# Tuning a minibinder against an enoyl-CoA hydratase/isomerase

A tryptophan stands out from one helix of this target, offering its broad ring to a partner. The protein is an enoyl-CoA hydratase/isomerase family member from Actinomycetes, and the partner here was an 84-residue minibinder.

Target sequence: MDDRRPQGPQSRAASDLDPDLYYQRVYDGWKVVESFVANIDIPTIAAVNGPGVHTEFATLSDITLAAPDADFMDPHFWLGTAPGDGQALALQALMGPKRAAYHIYCAKPIPADKALEWGIVSDVLPRERLLDRAWEIARFIMRRPRFARWAAHNILSRPLKKAVAEDLGFHMPHQMLATLASKRVVPDPDLFNDSEARKLF

Starting binder: DDFRLDIGIMVIENNRKDFFETRILFIFIRPNDDGSIRVRIFYVDFSDGDSNYVVFSLDDKDLSDDEVVDRIKDIIEDYRERFS

The predicted pose of the binder on its target:
Amino acid sequence: MDDRRPQGPQSRAASDLDPDLYYQRVYDGWKVVESFVANIDIPTIAAVNGPGVHTEFATLSDITLAAPDADFMDPHFWLGTAPGDGQALALQALMGPKRAAYHIYCAKPIPADKALEWGIVSDVLPRERLLDRAWEIARFIMRRPRFARWAAHNILSRPLKKAVAEDLGFHMPHQMLATLASKRVVPDPDLFNDSEARKLF
Amino acid sequence: DDFRLDIGIMVIENNRKDFFETRILFIFIRPNDDGSIRVRIFYVDFSDGDSNYVVFSLDDKDLSDDEVVDRIKDIIEDYRERFS
């Protein structure tokens, strides 16, 4: 029996994917982001303990705490596809379209100090204190009546809930189409370590 | 009193050297109708696409709010140790 399946993430190139499985994976990701935003009716507190990707769940939370070396980005354009899985949407909603476009097109992560300045995160503090601070804030909020906490969350999260409800269904199909057209669905860490490209930013 | 464990806490574990090795731990804490505390834990590891979903209840109604928080902190640390 001929076993041609590669080992590891590169086996997921768009040209190698079963179209039905690829569609299902994108649809499931879409549903997760919508459910996180639309179906949570309680206050949320996020702690981001370093640099990375997929911080949209943290920045879409009510309160976002970050370590000093955390950063925020959507890598999809640099990887050869489109930024349609919610990361860019969160950045657009929080820091505006000009800052989002610049950082996404140029593959330029937003460092924690700028994230605080631009209102993407609520506070920056040492990594080792993030969880304790999250619980201090949680206990403070939970001293309020349950219905007041629920109503406050619905009011305060409304702009982000609207942004996701209006635009995620536009973003995701564009990412899917761009990925299929470019035949790139697997992150390539060497693109993030391209020292020549990094000198531009 | 008014203290109720009705809050979502998310921990995102990132590593600068391994940019795509992001792990997310979602913890949602809600009271059940019977006064016990429902804890939902969602784990996602983006480096290999692995995920896990665990739901359980702390149904000991004699626990103080501080004791419930301490137990949840221990659960968070146990998950962080498993995934570090």
């Amino acid at each position: 029996m001929d076993d041609r399946r590669p080992q590891g993430p590169q086996s997921r190139a768009a040209s190698d994917l079963d179209p039905d499985l690829y569609y299902q994976r994108v649809y499931d990701g879409w549903k997760v982001v919508e459910s996180f935003v639309a179906n949570i009716d309680i206050p949320t507190i996020a702690a981001v303990n370093g640099p990375g990707v997929h911080t949209e769940f943290a920045t879409l939370s009510d309160i976002t705490l970050a370590a000093p070396d955390a950063d925020f980005m959507d890598p999809h354009f640099w990887l050869g596809t489109a930024p349609g899985d919610g990361q860019a949407l969160a950045l657009q909603a929080l820091m505006g379209p000009k800052r989002a476009a610049y950082h996404i097109y140029c593959a330029k992560p937003i460092p924690a100090d700028k994230a605080l300045e631009w209102g993407i995160v609520s506070d920056v503090l040492p990594r080792e204190r993030l969880l304790d601070r999250a619980w201090e804030i949680a206990r403070f909020i939970m001293r309020r009546p349950r219905f007041a906490r629920w109503a406050a969350h619905n009011i305060l999260s409304r702009p982000l809930k609207k942004a996701v409800a209006e635009d995620l269904g536009f973003h995701m199909p564009h990412q899917m189409l761009a990925t299929l057209a470019s035949k790139r669905v697997v992150p390539d860490p060497d693109l993030f370590n391209d020292s020549e490209a990094r000198k531009l930013f | 009193d008014d203290f109720r464990l009705d809050i979502g806490i998310m921990v995102i574990e990132n590593n600068r050297k391994d940019f795509f090795e992001t792990r997310i731990l979602f913890i949602f804490i809600r009271p059940n109708d019977d006064g016990s505390i429902r804890v939902r834990i969602f784990y996602v590891d983006f480096s290999d696409g692995d995920s896990n979903y665990v739901v359980f209840s702390l149904d000991d109604k004699d626990l103080s709010d501080d004791e419930v928080v301490d137990r949840i902190k221990d659960i968070i640390e146990d998950y962080r140790e498993r995934f570090s």

All structures and effects below came from comparing computer predictions of the interface, not from measurements.

In the starting model, the binder's first strand paired with the target's backbone from P43 to N49. Its second strand lay against target F36, I40 and F57, and its helix covered the tryptophan, W135. Each mutant was built on the baseline, meaning the best design so far, and compared with it. Mutations always refer to the binder.

## 1. L5M/I7V/I29N

This mutant was predicted to bind far less strongly than the baseline. Binder M5, in a loop, added a contact with target W135, and V7 stayed against target I45, A138 and M142. On the second strand, however, N29 lost the isoleucine's contact with W135. A polar amide may suit that ring poorly, though the mutations were not tested separately.

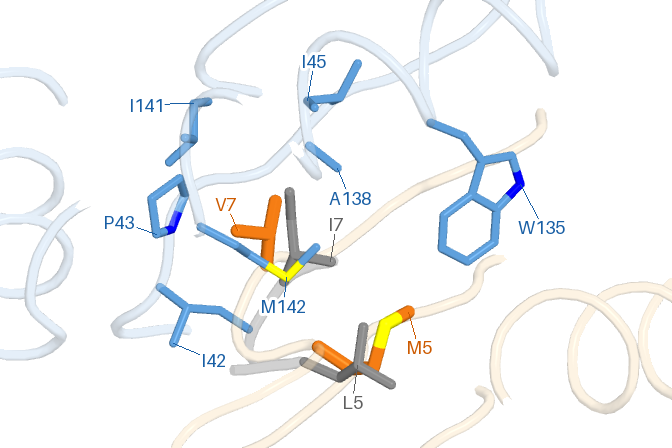
I7V and L5M near target I45, W135, A138 and M142, with old side chains gray, new ones orange and target residues blue. Only one of the repeated predictions is pictured each time, with dashes for its possible hydrogen bonds; the text follows the consensus of the predictions, so the two can differ.

## 2. E13V/F28R

The model made this a worse binder than the baseline. Valine could not keep binder E13's hydrogen bond to target N49. On the second strand, R28 traded a hydrophobic contact with target I40 for a salt bridge to D41 and contact with I42, and the binder shifted. The new charge pair apparently did not cover the losses.

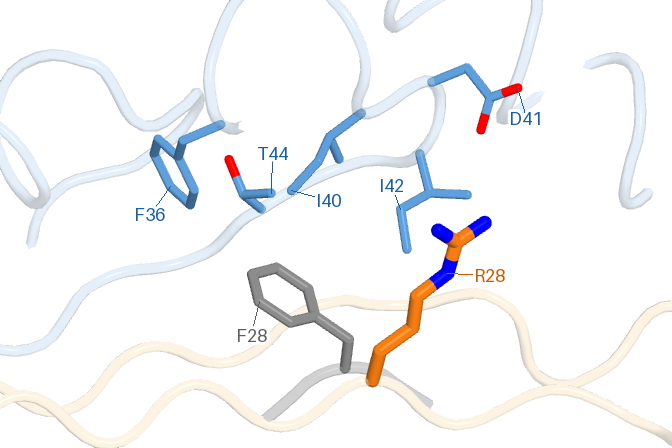
F28R beside target F36, I40, D41 and I42.

## 3. M10F/F19W/R80G

With these mutations, predicted binding was much looser. Binder F10 kept the strand pairing but exchanged target F57 and A58 for T44 and S61, so a rigid ring may fit this spot awkwardly. Binder W19 kept the old loop contacts. G80 gave up only glancing ones, although glycine can also destabilize a helix.

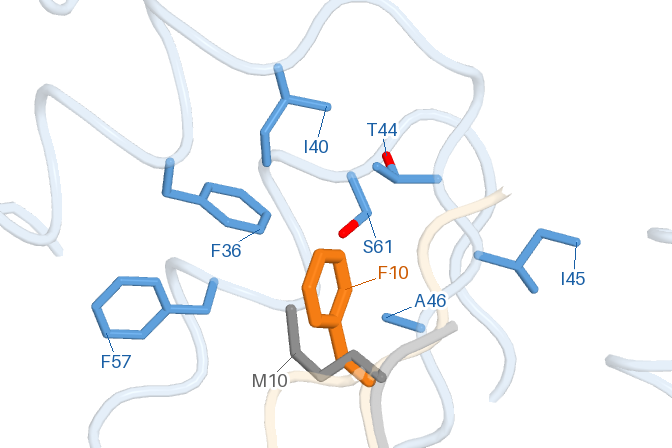
M10F among target F36, T44, A46, F57 and S61.

## 4. R4M/F19Y

This mutant was expected to bind about as strongly as the baseline, and was not kept. Binder Y19 left target F192, settled along P51 to V53 and hydrogen-bonded to D71, while M4 made no lasting contact. As the binder shifted, its R16 gained a salt bridge to target D69 and its R30 lost one to D41. Gains and losses may have cancelled.

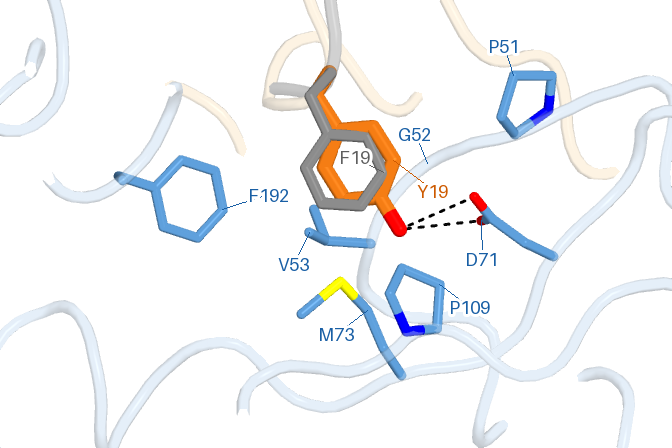
F19Y with target P51, V53, D71, M73 and F192.

## 5. D2N/R4Q/E13H

The prediction was for a far worse binder. The model could not place it reliably, leaving no new contacts to interpret. Previously, binder D2 and R4 had made little or no contact, while E13 hydrogen-bonded to target N49. That makes E13H a suspect, though an unproven one.

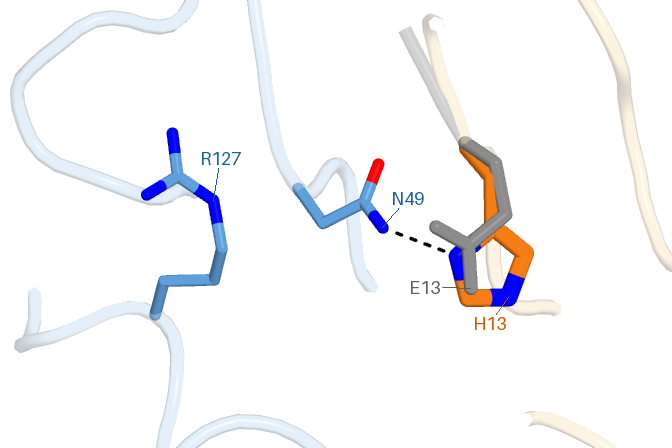
E13H near target N49 and R127.

## 6. F46L/I72F

Computed binding became much looser. Binder L46 still met target H54 from its loop, and F72 still met W135 from the helix. Neighboring binder K73 lost its contact with W135, however, and R30 lost target I42. The larger ring may have crowded the helix face, but these modest changes hardly explain so large a drop.

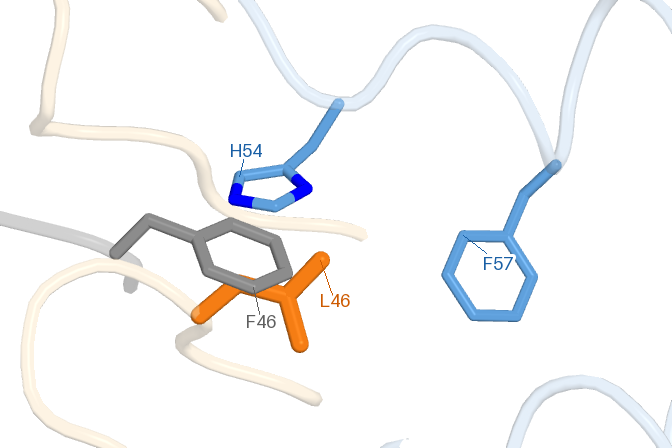
F46L beside target H54 and F57.

## 7. F19G/T22V

With this pair, the design was predicted to bind less strongly. Binder G19 gained a backbone hydrogen bond to target V53 but lost the ring's contacts with V53 and F192. On the second strand, V22 replaced threonine's hydrogen bond to V53 with a nonpolar contact. Those losses, along with binder E13's bond to target N49, may have outweighed the gains.

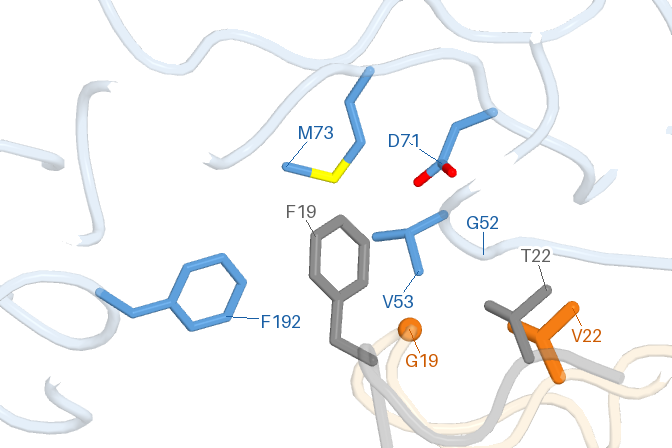
F19G and T22V around target G52, V53 and F192.

## 8. R4K/F46N/I72S

This was modelled as a far worse binder than the baseline. Binder K4 stayed peripheral, N46 only grazed target H54, and S72 still reached W135. Binder E13 again lost its hydrogen bond to target N49. Small polar side chains probably covered the two target rings less well than phenylalanine and isoleucine had.

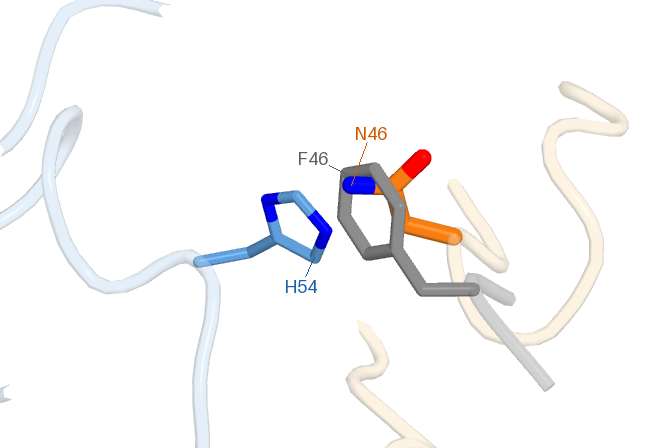
F46N next to target H54.

## 9. N14V/I24L

The predicted hold on the target was much looser. Binder V14 remained against the target's G50 to G52 loop but lost asparagine's hydrogen bond to the G50 backbone. Binder L24 kept its contact with target F57. The missing amide is a plausible cause, though binder E13 also lost its bond to N49 and I76 slipped off target L131.

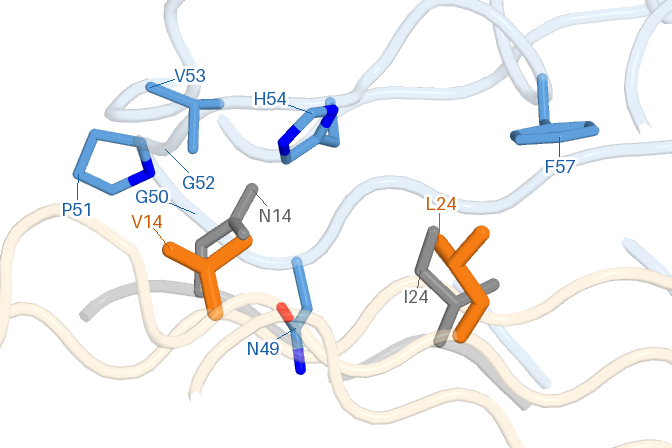
N14V and I24L with target N49, G50, P51 and F57.

## 10. E13Q/N14F

This mutant was computed to bind less strongly than the baseline. Binder Q13 made a backbone hydrogen bond with target N49 in place of glutamate's side-chain bond. F14 left the target's G50 to G52 loop and merely brushed N49, suggesting that this turn suits a small hydrogen-bonding group better than a bulky ring.

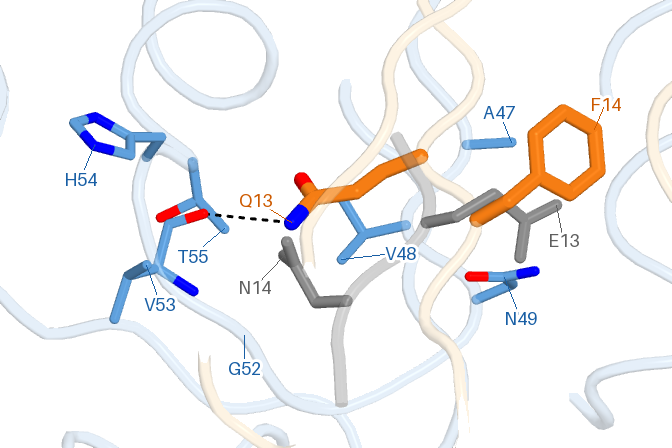
N14F and E13Q near target N49, G52 and V53, with the old binder laid onto the new pose.

## 11. F28H/I29K

The model rated this a far worse binder and found no dependable arrangement for the complex. In the baseline, these second-strand neighbors served different hydrophobic patches, F28 at target I40 and I29 at target W135. Making both polar may have removed support on each face of the sheet.

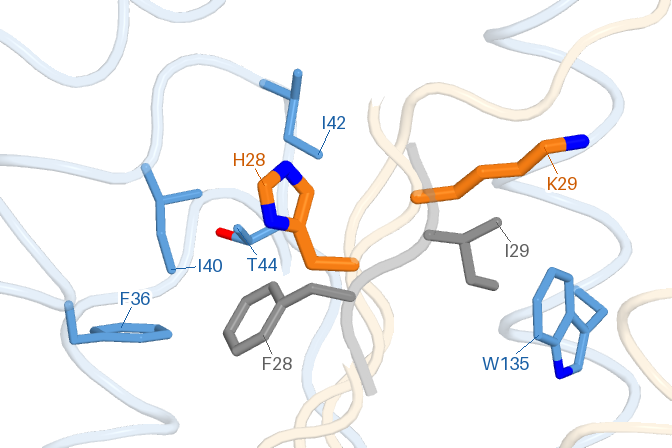
F28H and I29K with target F36, I40 and W135.

## 12. D2E/D6E

Predicted binding was tighter, and this mutant became the baseline. In the loop before the first strand, binder E6 kept the salt bridges to target R146 and R149. It also reached I42 and W150, hydrogen-bonding to the latter. Binder E2 only skimmed the target, so the extra reach at position 6 is the likelier explanation, although neither mutation was tested alone.

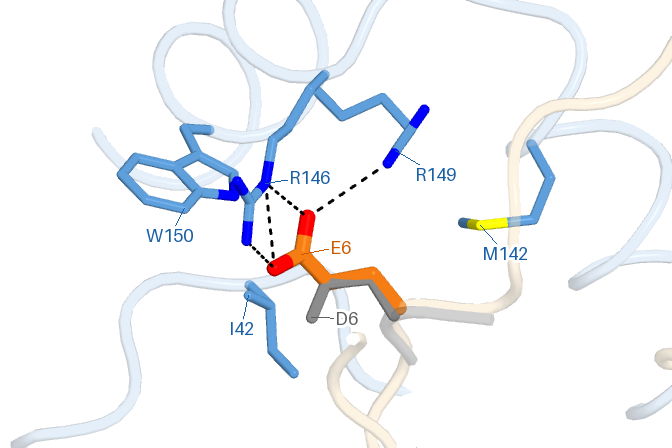
D6E among target I42, R146, R149 and W150.

## 13. F46W/R80W

This mutant was expected to bind less strongly than the new baseline. Binder W46 rested against target H54 as phenylalanine had, and W80, on the helix, lost arginine's faint contact with target N49. Binder T22 also lost its close fit against target V53. The added bulk seems to have bought no new interface.

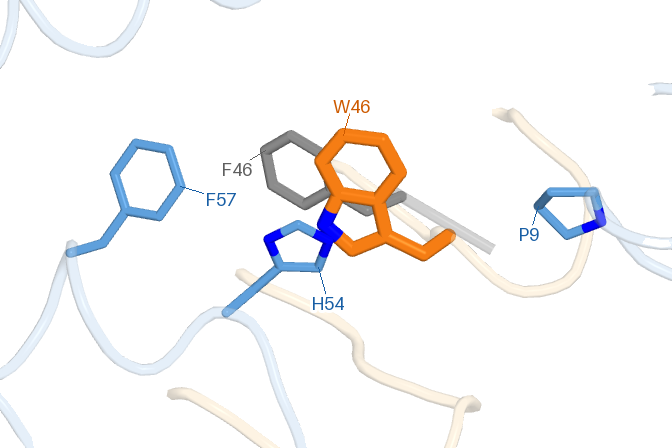
F46W near target P9, H54 and F57.

## 14. I7L/V11H

These first-strand mutations gave a far worse predicted binder. Binder I7 had nestled among target P43, I45, A138 and M142, but L7 kept only A138. Binder H11 gained a hydrogen bond to target N49 and contact with L131, while I9 lost target I45. Leucine is the same size as isoleucine, so the pocket may be sensitive to where the side chain branches.

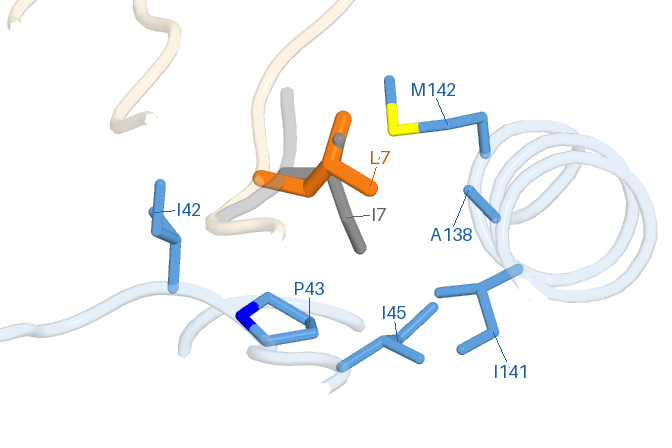
I7L among target P43, I45, A138 and M142.

## 15. I12L/F26Y

In the model, this mutant bound much like the baseline, which stayed in place. Binder L12 preserved the strand pairing with target A47 and N49 but lost A58, and Y26 kept target F36 but lost F57. New contacts from binder M10 to target A58 and binder F42 to target V32 may have compensated.

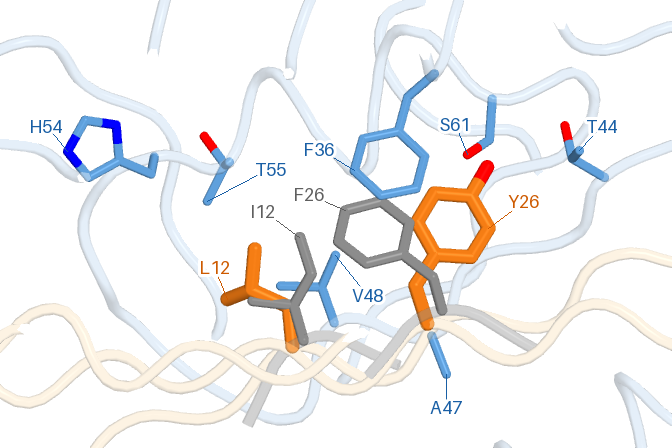
I12L and F26Y with target F36, A47, V48 and T55.

## 16. E6D/F28E/I75L

This combination was predicted to bind far less strongly. Shortening binder position 6 cost the hydrogen bond to target W150 and the salt bridge to R149. Binder E28 largely withdrew from target F36 and I40, a hydrophobic patch ill suited to a carboxylate. Either change could explain the drop, while helix position 75 stayed off the interface.

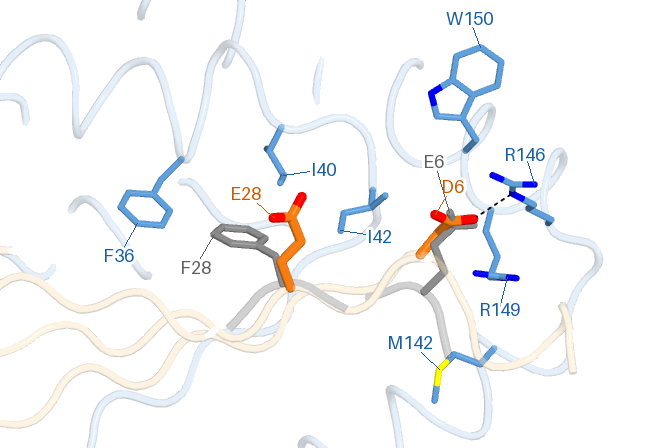
E6D and F28E near target F36, I40, R146, R149 and W150.

## 17. E6W/N14T/T22Y

This was computed to be a far worse binder, with a placement too uncertain to read. The mutations removed binder E6's charge beside target R146 and R149, and replaced the N14 and T22 side chains that had hydrogen-bonded to the target's G50 to V53 backbone. Disturbing both ends of the paired strand may have been too much.

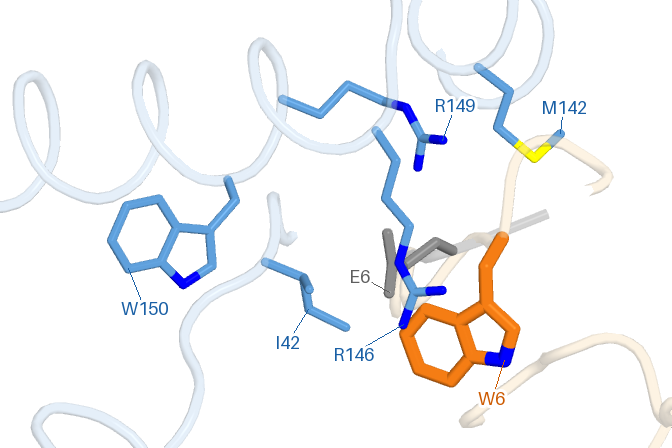
E6W beside target I42, R146, R149 and W150.

## 18. M10I/F46K/V69I

Predicted binding was tighter, and all three mutations were kept. Binder I10 preserved the strand pairing and added target T44 to its contacts with F36 and A46. Binder K46 still lay along target H54 and gained a salt bridge to E56, a natural fit for a long chain with a positive tip. Binder I69 covered W135 as valine had. Any of the three may have contributed.

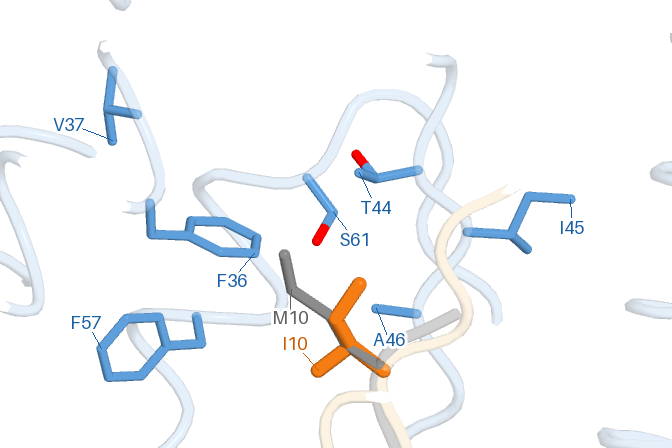
M10I among target F36, T44, I45 and A46.

## The final design

The best design carried D2E/D6E/M10I/F46K/V69I. It was predicted to bind far better than the starting binder, with a confidently modelled interface.

Final sequence: DEFRLEIGIIVIENNRKDFFETRILFIFIRPNDDGSIRVRIFYVDKSDGDSNYVVFSLDDKDLSDDEVIDRIKDIIEDYRERFS

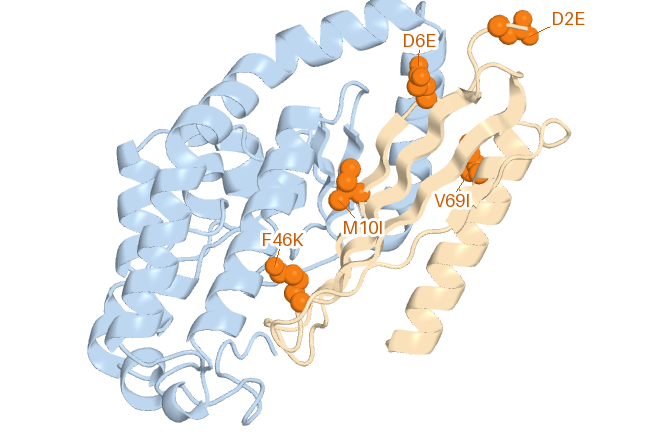
The whole final complex, with the target pale blue, the binder pale orange and side chains that differ from the start as orange spheres.

## What this target wants from a binder

The predictions favored a strand that extends the target's sheet, with binder positions 8, 10 and 12 pairing along target P43 to N49. Aliphatic side chains suited this strand: isoleucine at 7 against target I45, A138 and M142, isoleucine or methionine at 10 against F36, and isoleucine or leucine at 12. Around it, they favored hydrophobic cover, with binder aromatics at 26 and 28 facing target F36 and I40, and isoleucines at 29, 69 and 72 on W135.

At the edges, the favored side chains were polar and of the right length. Binder E6 reached target R146, R149 and W150, binder E13 and N14 hydrogen-bonded to target N49 and G50, and binder K46 spanned target H54 and E56.

Because mutations came in groups, the warnings are inferences. The predictions leaned against polar residues at binder 28 and 29, leucine at 7, a ring at 10, a much larger or smaller residue at 72, and giving up the side-chain hydrogen bonds at 13 and 14.